# Nanobody mutations against 4-carboxymuconolactone decarboxylase

The nanobody covers a largely helical surface of 4-carboxymuconolactone decarboxylase, made up of a patch of aromatic and methionine side chains, a highly charged stretch of helix and the C-terminal tail. All structures and binding effects described here are computed, and none are measured.

Target sequence: MTQTLESTERVKIYKAFPEFYDAMMNLSATSAKDFDHTIGELVKIRASQINRCGFCLDMHARDARKQGETEQRLALIAAWEEAGDLFTEREQAALALTEAVTEINRGPVSDDVYERAAAVFSERELSQLIAMIVTINAWNRINVTVKMPFPRR

Starting nanobody: QVQLVESGGGLVQPGGSLRLSCAASGFEDVYFYFIPMGWFRQAPGQGLEAVAAIRGYGGTTYYADSVKGRFTISRDNSKNTLYLQMNSLRAEDTAVYYCAAEDLNDDSPESVFDYWGQGTLVTVSS

Predicted structure:
Amino acid sequence: MTQTLESTERVKIYKAFPEFYDAMMNLSATSAKDFDHTIGELVKIRASQINRCGFCLDMHARDARKQGETEQRLALIAAWEEAGDLFTEREQAALALTEAVTEINRGPVSDDVYERAAAVFSERELSQLIAMIVTINAWNRINVTVKMPFPRR
Amino acid sequence: QVQLVESGGGLVQPGGSLRLSCAASGFEDVYFYFIPMGWFRQAPGQGLEAVAAIRGYGGTTYYADSVKGRFTISRDNSKNTLYLQMNSLRAEDTAVYYCAAEDLNDDSPESVFDYWGQGTLVTVSS
């Protein structure tokens, strides 16, 4: 590979640094193992909306639909606080935590947000939820930085 | 053109193990890490049964109840290869095993596997 990147393309980390990409894949798998898949997709979609990651948002919205997620719930993730019981208490707690951790540079993860999640997730589940939020945020940063294209349909 | 080629089938005694491989080619390299893929099987005279699947960034895995705890699906993205590790094999696992992959351009609301391999035979017999 030349030392100079093409002027219209950014680095392809999956080719240039595959061991890092593999480590990221492993973090994703570890954080999600045996975790509620519906909640997991909500977390990943919400973080991807906040971070404006088109590739991540497209892939997770597609995955959620194929696993039975409804179009109404998908559309209202960004406004979940307005959606009443369309989202369960566990889902609402996960979404609140996702927003707070994703926006960590704007303020603390407040006691209210943390305790809401701790009330409805076991210690292991909460640890996985936090890890999952951190991991999707890392993916968002990777993919936005390299302008990862999404497949057109 | 997308191709999936299975290998690793054969004759094994009950209680034994086999590892199936599926070499994938023809996908855009950038997307292979994210393509949903799976293993299906068909015993003589039976319908097609989903065995295991992997999807999403981290490769979230799904297993048929009949194989949970015995089979493991995995993917080596550097080699564009999907694996099925089959342990504690039983006579009922005898089937032709197929590798399958979704087309990321398919936006249907259900999981539909668009690409299929030719299959590899697994026979579990004394």

Numbering runs sequentially along each chain and follows no antibody scheme. Each mutant is made from and compared with the baseline, the best design so far, which changes only when a mutant ranks better.

## Y33->F

Y33 in the binder's CDR1 rests against target Y14, Y21 and M25. With phenylalanine there, predicted binding is about the same. The ring keeps Y21 and M25 but loses Y14, suggesting that neither that contact nor the hydroxyl matters much in this baseline.

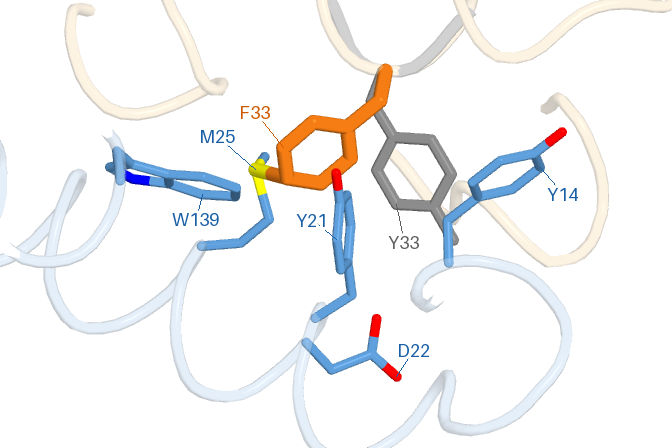
Y33->F, with the old side chain gray, the new one orange, and target Y14, Y21, D22, M25 and W139 blue. Throughout, dashed lines are the polar contacts of just the one model drawn; the discussion ignores those that don't recur across predictions.

## T60->R

Arginine replaces CDR2's T60, which contacts target H37. The mutant ranks better and becomes the baseline. R60 still meets H37, while binder Y31 and F34 lose contact with target M148. Later models show R60 hydrogen bonding to the backbone of target F35, so its longer reach may explain the gain.

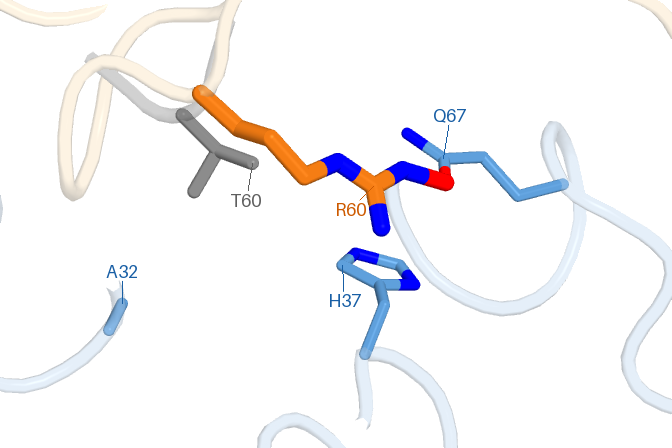
T60->R beside target A32, H37 and Q67.

## P36->Y and L104->Y

Both binder positions become tyrosine. P36 in CDR1 has no lasting target contact, while L104 in CDR3 touches target M59 and P151 and makes a backbone hydrogen bond to R153. Predicted affinity holds level, and neither mutation is kept.

Y36 stays out of the interface and Y104 retains only P151. Binder E102 and D103 lose their bonds to target R62, while binder Y57 gains target M25 and S28, changes that may offset each other.

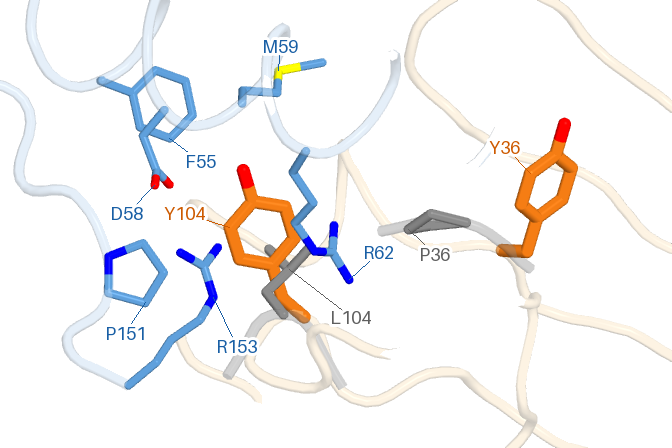
P36->Y and L104->Y with target F55, D58, M59, R62, P151 and R153.

## S111->I

S111 in CDR3 only grazes target K66. With isoleucine, predicted binding is stronger, and the mutation is carried forward. I111 lies against K66, and binder Y31 regains target M148. Lysine has a long hydrocarbon stem beneath its charge, which probably suits a nonpolar neighbor.

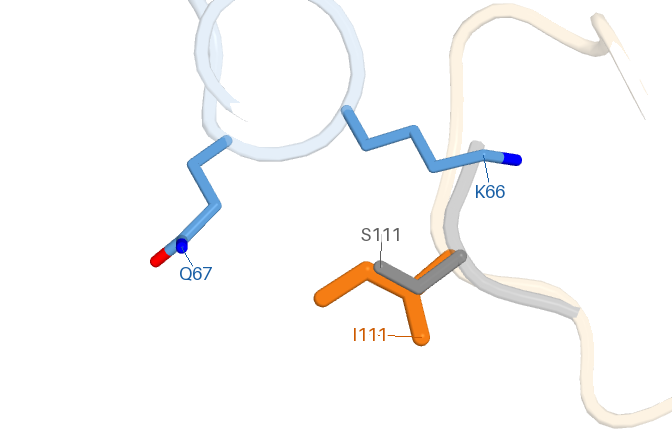
S111->I next to target K66 and Q67.

## N105->D

CDR3's N105, loosely adjacent to target P151, R152 and R153, becomes aspartate. The ranking is essentially unchanged, so asparagine stays. D105 forms no salt bridge despite the nearby arginines, perhaps because it sits too loosely. Elsewhere, binder E102 gains a salt bridge to target K66, while binder R60 and Y62 lose hydrogen bonds.

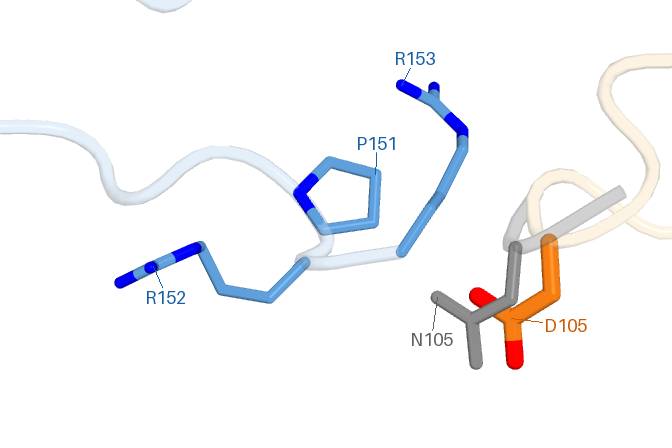
N105->D near target P151, R152 and R153.

## Y31->G and L104->I

Glycine replaces binder Y31, and isoleucine replaces L104. Y31 in CDR1 contacts target F55, M148 and P151 and hydrogen bonds to the P149 backbone; L104 meets target P151 and R153. Predicted affinity falls, and the pair is dropped.

I104 preserves leucine's contacts, but G31 loses all of tyrosine's, and binder V30 parts from target Y14 and M148. The missing ring is the likelier cause, although neither mutation is tested alone.

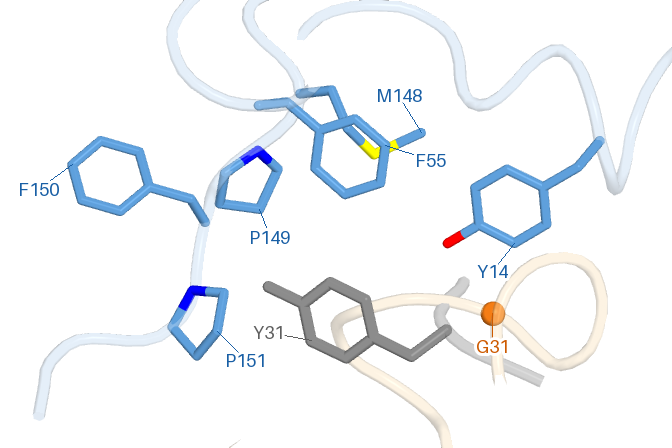
Y31->G with target Y14, F55 and M148 through P151.

## G58->P

G58 in CDR2 sits just within reach of target M25, S28 and A29. Proline here ranks worse, so glycine remains. P58 presses against S28, but binder R60 and Y62 lose their hydrogen bonds to target F35 and Q67. Proline's restricted backbone may disturb the loop that positions them.

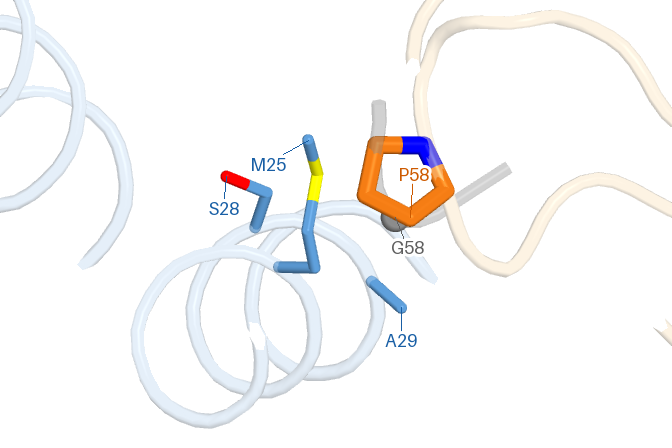
G58->P facing target M25, S28 and A29.

## Y57->R and L104->I

This mutant pairs arginine at binder position 57 with isoleucine at 104. Y57 in CDR2 nestles among target M25, M59, H60 and W139, hydrogen bonding to H60, while L104 meets target P151 and R153. Predicted binding is far weaker, and the baseline stands.

The complex cannot be modelled reliably, so the new contacts are unknown. A charge in Y57's largely nonpolar pocket is a plausible cause, but I104 may contribute.

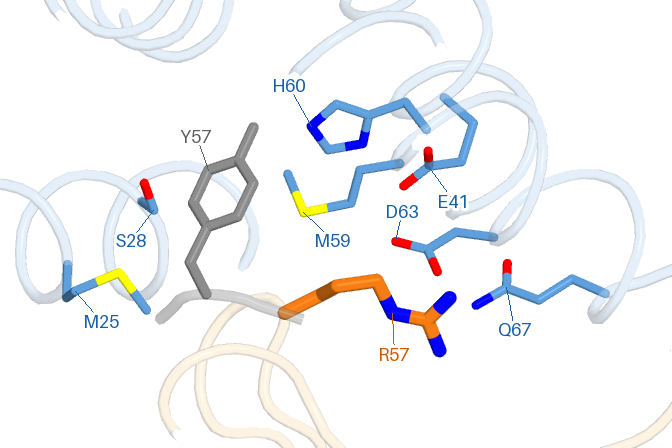
Y57->R with target residues including M25, M59, H60 and D63.

## Y57->F and N105->Y

Binder Y57, in that same pocket, becomes phenylalanine, and N105, at the fringe of the target's tail, becomes tyrosine. Predicted affinity rises, and both mutations join the baseline.

F57 gives up target M25 and the H60 hydrogen bond but adds F55 and C56, while Y105 settles against target P151. Binder D29 gains a hydrogen bond to target Y14, although binder D106 and D107 lose salt bridges. A closer nonpolar fit at either mutated site could account for the improvement.

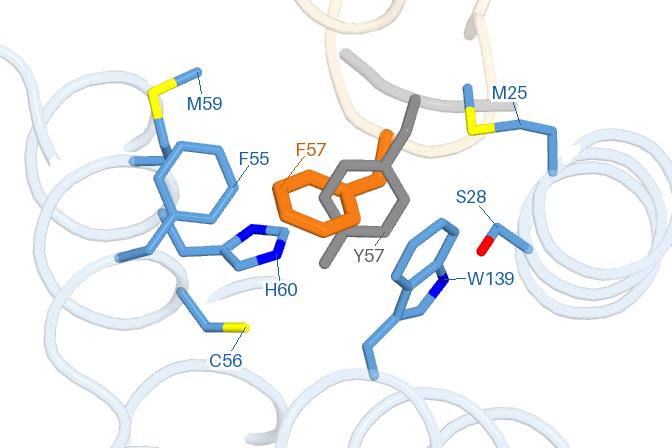
Y57->F among target M25, S28, F55, C56, M59, H60 and W139.

## F34->L and L104->I

Leucine replaces CDR1's F34, which touches target Y21, F55 and W139. Isoleucine replaces binder L104, now against target M59 and bonded to R153. The mutant ranks far worse and is discarded.

L34 reaches target F55 and M59 but neither Y21 nor W139, I104 trades M59 for P151, and binder D29 loses target Y14. Breaking up the aromatic cluster probably hurts. However, every mutant containing I104 ranks worse, so it may share the blame.

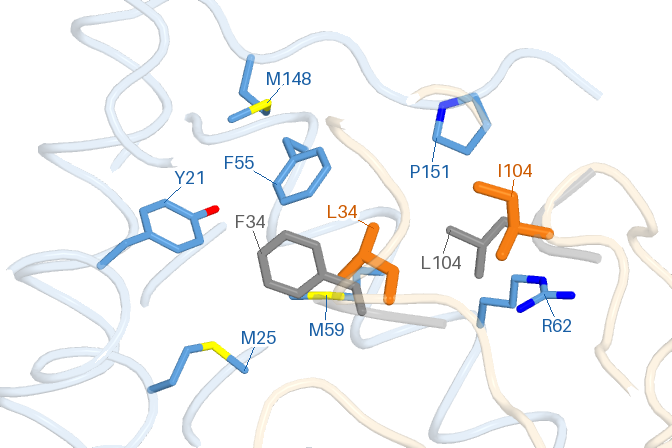
F34->L and L104->I with target Y21, M25, F55, M59, R62, M148 and P151.

## D103->W and S108->E

In CDR3, D103 becomes tryptophan and S108 becomes glutamate. The original residues make backbone hydrogen bonds to target R62 and K66, respectively. Predicted affinity falls sharply, and neither change is kept. No trustworthy binding arrangement emerges, so contacts cannot explain the result. One or both larger side chains may upset the loop's shape.

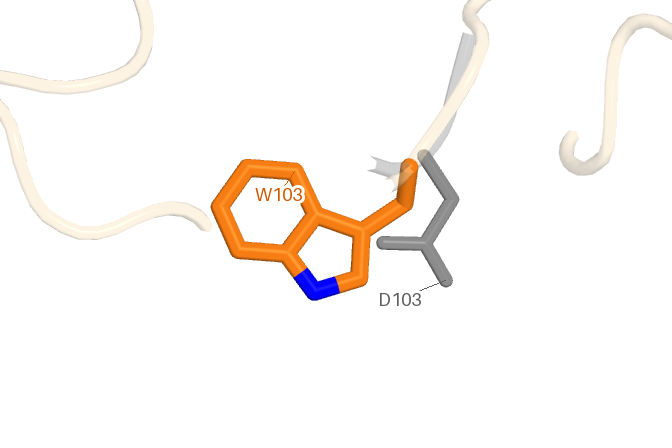
D103->W, with no target residue near enough to draw.

## D29->E

D29 in CDR1 touches target Y14 and hydrogen bonds to it. Lengthening it to glutamate leaves predicted binding much as it was, and aspartate stays. E29 still touches Y14 but exchanges the hydrogen bond for a salt bridge with target K15, apparently an even trade.

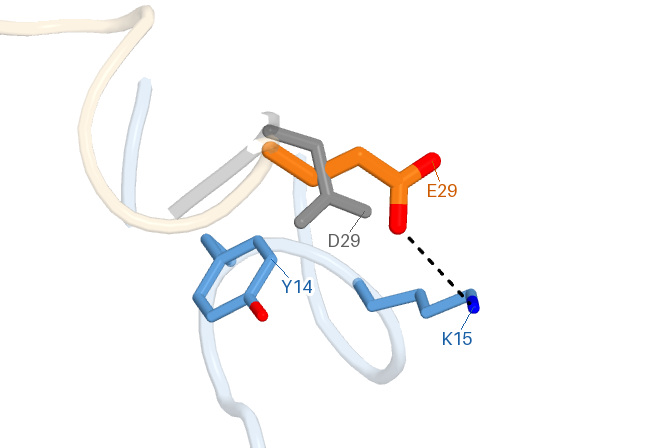
D29->E beside target Y14 and K15.

## G58->S and I111->D

Binder G58, skimming target M25, S28 and A29, becomes serine, while binder I111, against target K66, becomes aspartate. Predicted binding is weaker, so the baseline holds.

S58 makes only glancing contacts, and D111 scarcely reaches K66 despite their opposite charges. Binder D29 and Y33 also lose hydrogen bonds. Either the loss of nonpolar contact with the lysine or the loss of glycine's flexibility could be responsible.

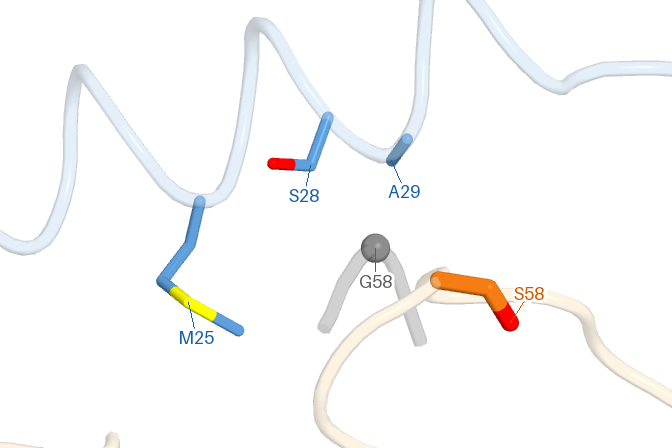
G58->S facing target M25, S28 and A29.

## P109->Y

Tyrosine replaces CDR3's P109, which brushes target R65 and K66. The mutant ranks level with the baseline and is not retained. Y109 lies against target R65 and E71 and hydrogen bonds to E71, while binder D106 and S108 add bonds to K66. The contacts do not explain why these additions bring no gain.

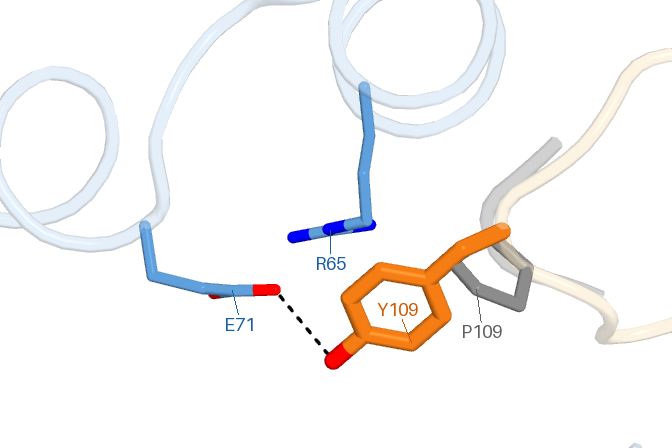
P109->Y with target R65 and E71.

## R55->S

R55 in CDR2 forms a salt bridge with target D63. When it is shortened to serine, predicted affinity falls, so arginine stays. S55 has no persistent target contact, and binder F57 loses target C56. The missing charge pair is the most likely reason.

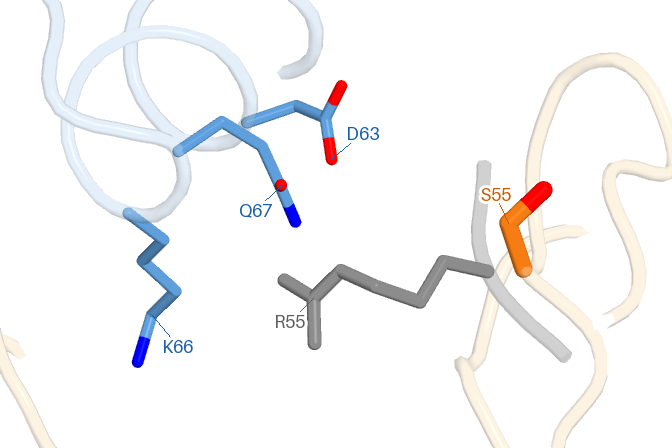
R55->S near target D63, K66 and Q67.

## Final design: Y57->F, T60->R, N105->Y and S111->I

The best design carries these four mutations. It ranks far better than the starting nanobody, and its interface is predicted with confidence.

Final sequence: QVQLVESGGGLVQPGGSLRLSCAASGFEDVYFYFIPMGWFRQAPGQGLEAVAAIRGFGGRTYYADSVKGRFTISRDNSKNTLYLQMNSLRAEDTAVYYCAAEDLYDDSPEIVFDYWGQGTLVTVSS

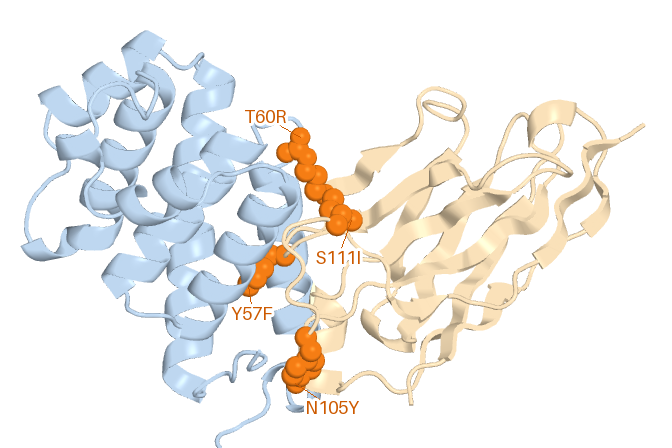
The whole final complex, with the target pale blue, the binder pale orange and the mutated side chains as orange spheres.

## What this target wants from a binder

On the target's nonpolar patch, the predictions favor aromatic binder residues: Y31 against target F55, M148 and P151, F34 against target Y21, F55 and W139, and F57 in the pocket around target M59 and H60. Binder Y105 adds a ring against target P151, though its benefit cannot be separated from that of F57.

Around that patch, they favor arginine at binder position 55 to pair with target D63, arginine at 60 to reach target F35 and H37, and a nonpolar side chain at 111 alongside target K66. CDR3 holds target R62, K66 and R153 largely through backbone hydrogen bonds, so its shape probably matters.

The predictions argue against proline at binder position 58 and serine at 55. Paired mutations add less certain warnings against shrinking Y31 or F34, placing a charge at 57 or 111, using serine at 58 or isoleucine at 104, and enlarging D103 or S108. New polar contacts from binder positions 29 and 109 bring no predicted advantage.